# Shaping a minibinder for a DUF4878 protein

The starting design is a helical minibinder of 92 residues, set against a DUF4878 domain-containing protein from Methanofollis fontis, or possibly one domain of it.

Target: MNEDAIWDLLSADAQSKESKDSIYNTIYGIYSQGTKPYDYEITNIDETGAKAIVYVSIKSKVQGYKITSDLEVPFVFEDETWKIDDFVVLI

Starting design: MSKKDKKKLKKLRKELEKIEENPKIFEEFLDKLNEFYSKLSKKEGKKGLSLKIRARAFLFRIFEAMGEYEDGEIFKKQKEEILKEIDERLSQ

This is the structural model for those sequences.
């Protein structure tokens, strides 16, 4: 598990709300529920000033059934690059 | 884009074409491409491609952490989409 690499993508505000352990627990929780992502697509981007939302459609298998999940990834422009402004992974 | 920027982006395109299915190498390339687009957006004020690359990097790191990156279809799709995006940018 490379939670360090995920941590480095987070904004200062997102980091203030998380820890590397909380990131690991979130990901392991999704994995342990048996959700198996196999594809994703960026479907839209809403950018306003230093804020943006990237919309992602994720295709997964759950117990042999194919499902599609929609994810909204909030970004903030910080330190001359885009950072994830809230670590919320709903798959 | 300046002639120097176009030459650098063409070099990055050639690098991407040679990248095989290795999640760490691909993620490192996404970081390199993000650095290029971030510097370009500062000069030109265009930010959309840097944002897409950051989102792709985040998703790859999530899926790699879950161990679901083994059949290469996500890698192949994203590589093709990034090549298309680079080509669209170079044609401007």
């Amino acid at each position: 598990m490379n939670e360090d690499a995920i941590w480095d993508l987070l904004s200062a505000d997102a980091q203030s709300k998380e820890s590397k352990d909380s990131i690991y627990n979130t990901i392991y929780g999704i994995y342990s529920q048996g959700t198996k992502p196999y594809d994703y697509e960026i479907t839209n981007i809403d950018e306003t000033g230093a804020k943006a939302i990237v919309y992602v459609s994720i295709k997964s298998k759950v117990q042999g059934y194919k499902i599609t999940s929609d994810l909204e990834v909030p970004f903030v422009f910080e330190d001359e690059t885009w950072k994830i402004d809230d670590f919320v992974v709903l798959i | 884009m300046s002639k120097k920027d176009k030459k650098k982006l063409k070099k990055l395109r050639k690098e991407l074409e040679k990248i095989e299915e290795n999640p760490k190498i691909f993620e490192e390339f996404l970081d390199k491409l993000n650095e290029f687009y971030s510097k370009l957006s500062k000069k030109e004020g265009k930010k959309g491609l840097s944002l897409k690359i950051r989102a792709r990097a985040f998703l790859f790191r999530i899926f790699e952490a879950m161990g679901e990156y083994e059949d290469g279809e996500i890698f192949k799709k994203q590589k093709e989409e990034i090549l298309k995006e680079i080509d669209e940018r170079l044609s401007q």

The binder's helix 3 lies across target strands and helices. Its L51, A55, F58, L59, I62 and F63 meet a largely hydrophobic surface running from target W82 and F75 to Y40 and P37. At the edges, binder K42 and K77 form salt bridges with target E80 and D39.

All structures are predicted, and each effect comes from comparing modelled interfaces, with nothing measured. Every mutant is made from the parent, the best design so far, and judged against it.

## K52Y/L59K

What happens when helix 3 takes K52Y/L59K?

Result: The mutant underperforms badly in silico. Y52 shifts from target I45 to I42. K59 hydrogen-bonds to the backbone of target L90 but loses leucine's contact with V56. A charge in this hydrophobic patch is a likely cost, though the mutations are not separated.

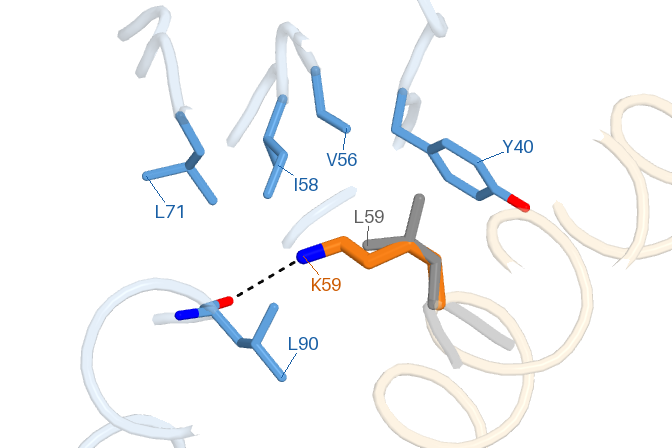
L59K near target Y40, V56, I58 and L90, with the old side chain gray, the new one orange and target residues blue. The close-ups each come from a single predicted structure, whose polar contacts are dashed; the text follows the consensus of the predictions, so the two can differ.

## F58Y

How does F58Y, in the middle of helix 3, fare?

Result: It is predicted to be tolerated, and the parent stays. Tyrosine keeps phenylalanine's contacts with target L9, V73, I84 and F87 and adds a hydrogen bond to the V88 backbone. That bond may simply repay the cost of burying a hydroxyl.

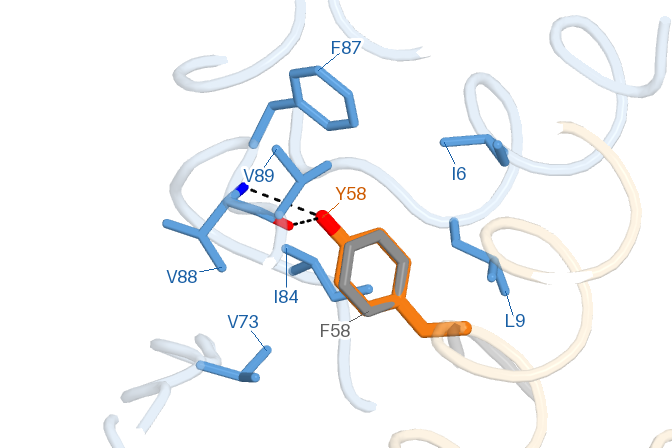
F58Y among target L9, V73, I84, F87 and V88.

## A55I/F58H

What does A55I/F58H do in the same helix?

Result: The pair is predicted to be severely damaging. I55 adds target I42 to alanine's partners V54 and F75, while H58 loses V73 and F87. The smaller, more polar ring probably fills the pocket poorly, and isoleucine may also crowd the interface.

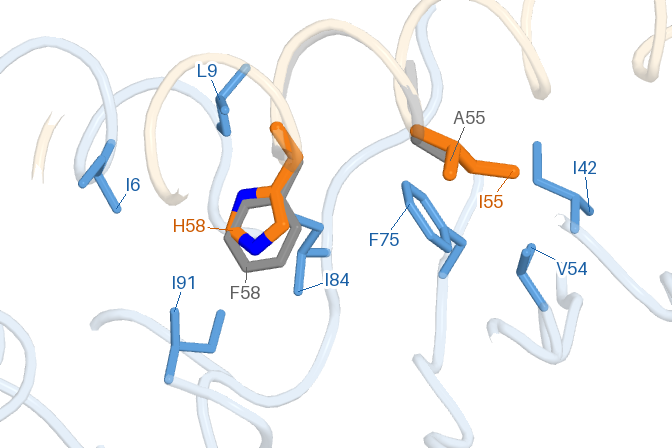
A55I/F58H with target L9, I42, V54, F75 and I84.

## K47P/L51I

How does the start of helix 3 respond to K47P/L51I?

Result: This mutant outperforms in silico and becomes the parent. P47 keeps lysine's contact with target W82 and adds E47. I51 trades target V54 for I45 and E47 while holding A52, F75 and W82. Proline often suits a helix's first turn, but either mutation could supply the gain.

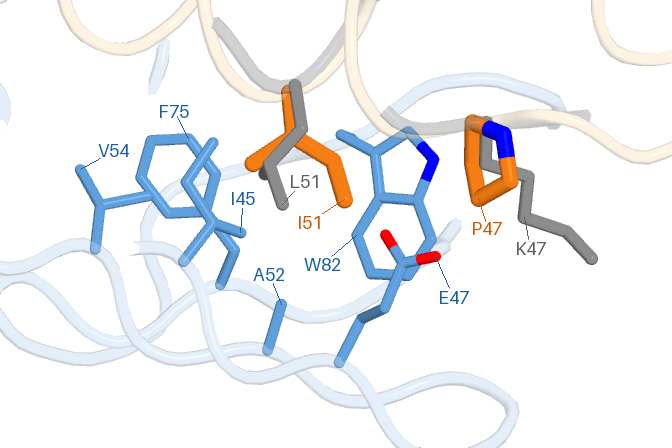
K47P/L51I beside target I45, E47, A52, F75 and W82.

## R54N/M66V

What follows from R54N/M66V in helix 3?

Result: Heavy damage is predicted. N54 keeps the hydrogen bond to the target W82 backbone and adds one to T81, but gives up arginine's packing against F75 and W82. V66 retains target P37 and loses I30. Both shorter side chains seem to leave hydrophobic surface uncovered.

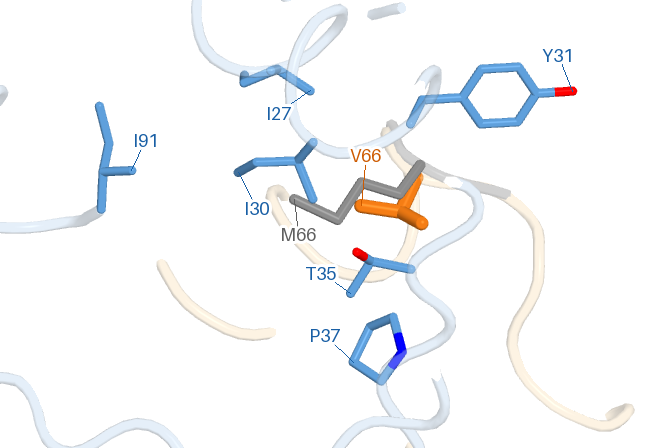
M66V near target I27, I30, Y31 and P37.

## F63Y/Q78L

What about F63Y/Q78L, in helices 3 and 4?

Result: The mutant underperforms by a wide margin in silico. Y63 still touches target P37 and I58 but leaves Y40, and L78 cannot make glutamine's hydrogen bond to Y40. Both mutations disturb the hold on this tyrosine, which may explain the loss.

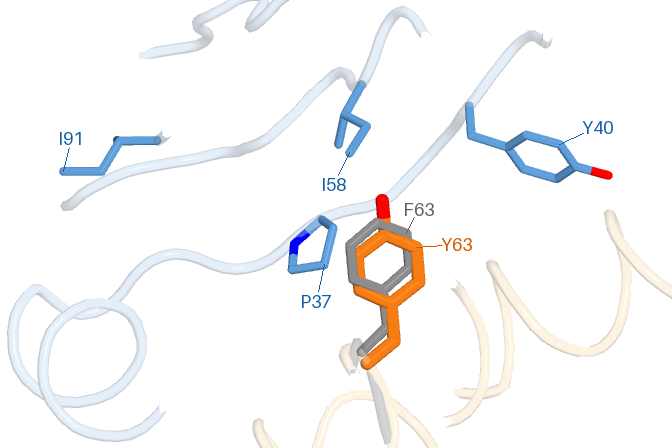
F63Y with target P37, Y40 and I58.

## I51V/K52F

How do neighbouring mutations I51V/K52F play out?

Result: They are predicted to be strongly damaging. The shorter V51 loses target E47 and A52, and F52 keeps I45 but drops I42. New hydrogen bonds nearby, to target W82 and E47, apparently cannot make up for the thinner packing.

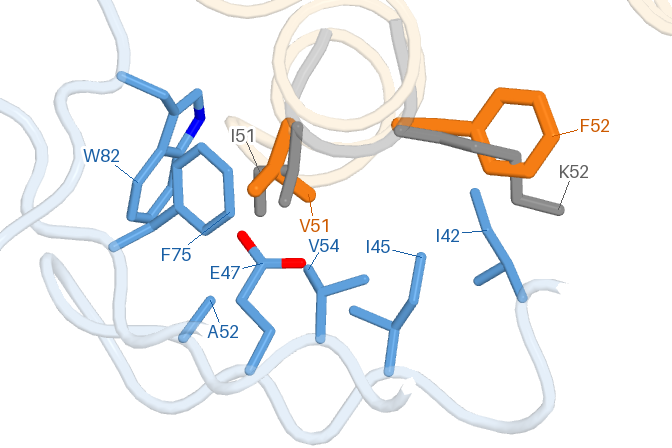
I51V/K52F near target I42, I45, E47, A52 and W82.

## E64Y

Does E64Y in helix 3 matter?

Result: It underperforms in silico. Neither side chain has a lasting contact with the target, so the contacts offer no explanation.

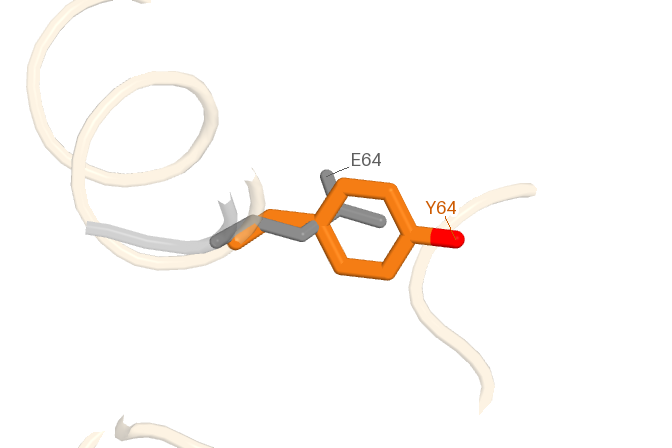
E64Y, with no target residue close enough to draw.

## R54N

What does R54N do alone?

Result: The mutation is predicted to be damaging. Asparagine hydrogen-bonds to target T81 and stays with W82, but loses F75, which arginine's long aliphatic stem can presumably reach. R54N/M66V fares worse on the same parent, suggesting that M66V adds its own cost.

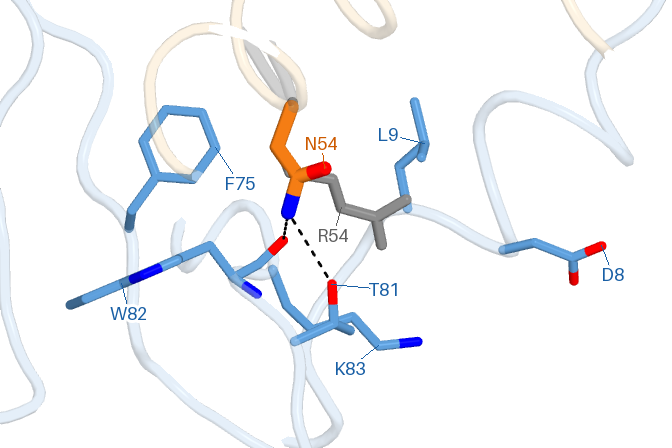
R54N beside target F75, T81 and W82.

## R89K

What is the effect of R89K in helix 4?

Result: It is predicted to be advantageous and is carried forward. Neither side chain steadily touches the target, but binder K77 and E81, in the same helix, gain hydrogen bonds to target Y40. Any benefit is probably indirect.

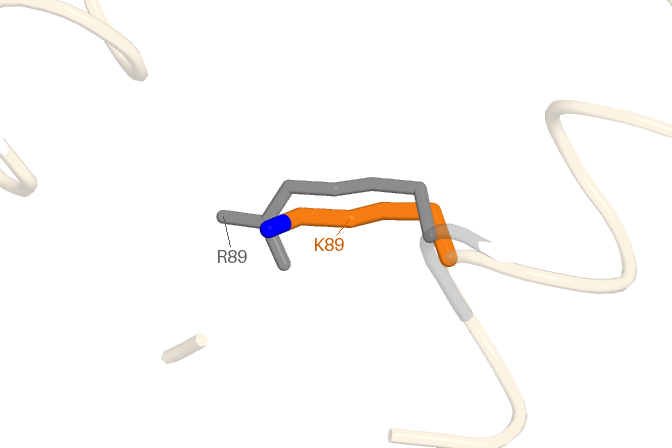
R89K, with no target residue near enough to show.

## R54Y/E81A

How does the new parent take R54Y/E81A?

Result: The mutant underperforms sharply in silico. Y54 contacts target T81 and W82 but loses F75 and the hydrogen bond to the W82 backbone. In helix 4, A81 cannot hydrogen-bond to target Y40 as glutamate does. Either loss could matter.

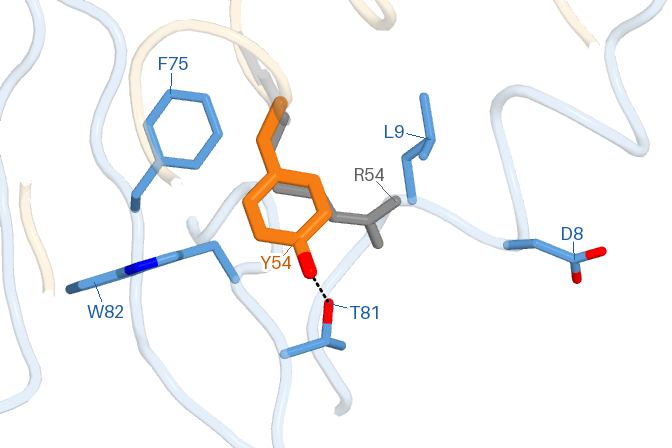
R54Y near target F75, T81 and W82.

## A57G

What comes of A57G in helix 3?

Result: The change is predicted to be neutral and is not kept. Alanine and glycine both just graze target L9, so the methyl group seems to contribute little.

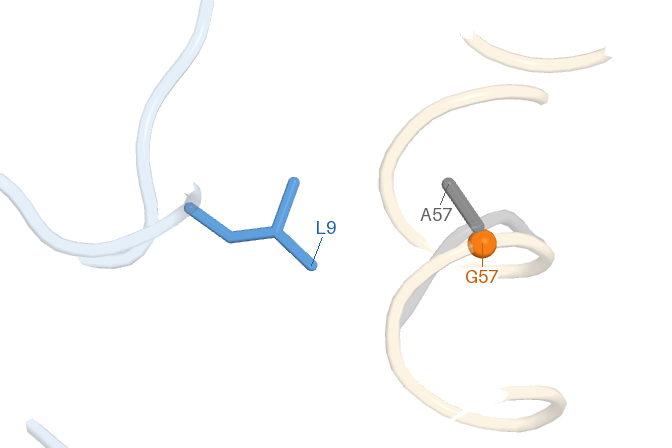
A57G next to target L9.

## L30M/E64Y/A65Y/Y69K

What does L30M/E64Y/A65Y/Y69K do across helices 2 and 3 and the following loop?

Result: The combination outperforms in silico, and all four mutations enter the parent. Y65 touches target M1, where alanine meets I27. K69 gives up tyrosine's faint contact with target K36 and P37, while positions 30 and 64 still lack steady contacts. No mutation can be singled out, and E64Y alone is predicted to be damaging in an earlier parent.

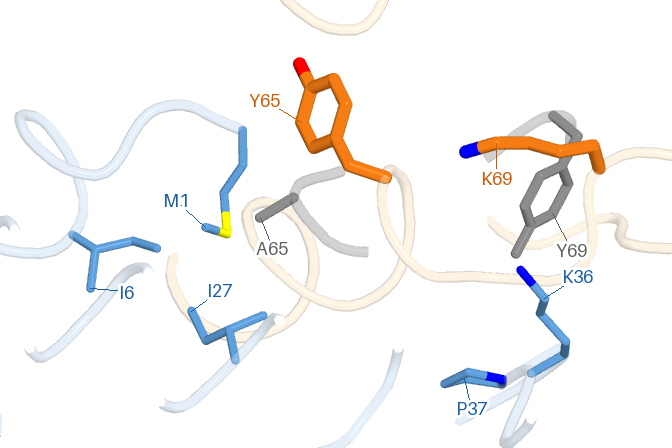
A65Y/Y69K with target M1, I27, K36 and P37.

## M66I/G67R

How does M66I/G67R fare where helix 3 ends?

Result: Damage is predicted. I66 keeps methionine's contacts with target I27 and Y31 and adds M1, while R67 only brushes P37. Elsewhere, binder F58 loses target F87. The local contacts explain little, though replacing a glycine may strain the turn.

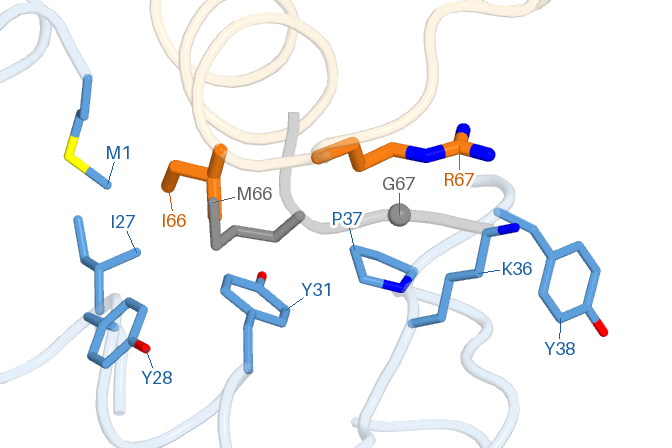
M66I/G67R near target M1, I27, Y31 and P37.

## P47T/A55M

What does P47T/A55M bring to helix 3?

Result: It underperforms in silico. T47 adds a hydrogen bond to target E47, and M55 extends beyond V54 and F75 to I42, V56 and V73. However, binder K52 and R56 lose target I42, and R54 loses F75. Methionine may wedge its neighbours away, though losing the proline could also contribute.

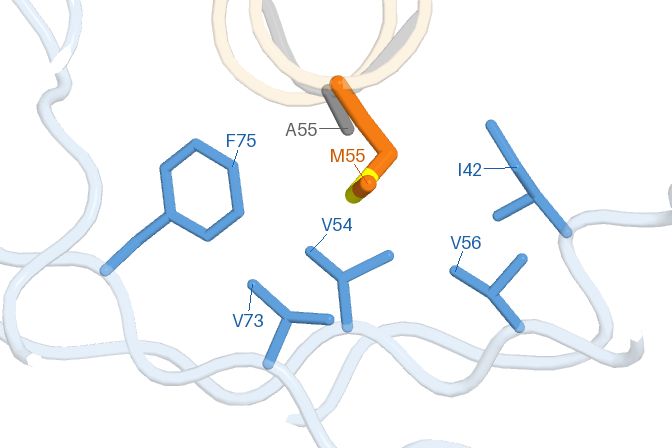
A55M among target I42, V54, V56, V73 and F75.

## K77R

Does K77R in helix 4 make a difference?

Result: The swap is predicted to be tolerated, leaving the parent in place. Arginine keeps the salt bridge with target D39 and lies against that residue, so either positive side chain appears to serve.

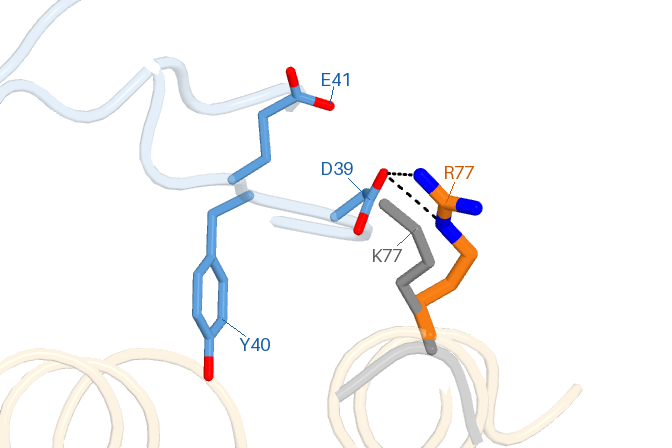
K77R beside target D39, Y40 and E41.

## E68P/I74P

What happens with E68P/I74P, in the loop and helix 4?

Result: The pair is predicted to be damaging. P68 touches target K36 but loses Y38 and the backbone hydrogen bond with P37, consistent with proline's missing amide hydrogen. P74 keeps target Y38, loses Y40 and may distort its helix.

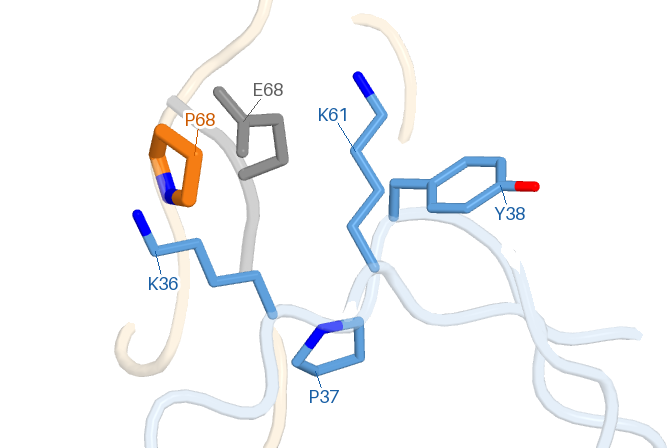
E68P near target K36, P37 and Y38.

## The resulting design

The best design carries L30M/K47P/L51I/E64Y/A65Y/Y69K/R89K. It far outperforms the starting design in silico, and its interface is predicted with confidence.

Final design: MSKKDKKKLKKLRKELEKIEENPKIFEEFMDKLNEFYSKLSKKEGKPGLSIKIRARAFLFRIFYYMGEKEDGEIFKKQKEEILKEIDEKLSQ

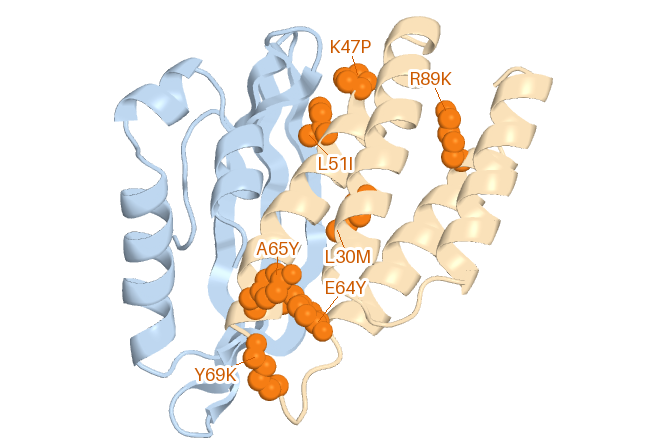
The whole final complex, with the target pale blue, the binder pale orange and side chains that differ from the start as orange spheres.

## What this target wants

The predictions favor a helix with a closely fitted hydrophobic face. Binder position 58 suits phenylalanine or tyrosine against target L9, V73, I84 and F87. L59 and F63 cover target Y40, and flexible M66 reaches I27 and Y31. Near target F75 and W82, the favored arrangement is P47 with I51, a small A55, and R54, which combines reach with a hydrogen bond to the target backbone.

At the rim, the models favor lysine or arginine at binder position 77 facing target D39. They also retain the hydrogen bonds from binder Q78 to target Y40 and from the binder E68 backbone to target P37.

The predictions argue against shortening R54 and, less certainly because the mutations come in pairs, against charge at 59, histidine at 58, bulk at 55, valine at 51 or 66, and proline at 68 or 74. Extra contacts alone do not ensure stronger predicted binding, and positions away from the interface can still matter.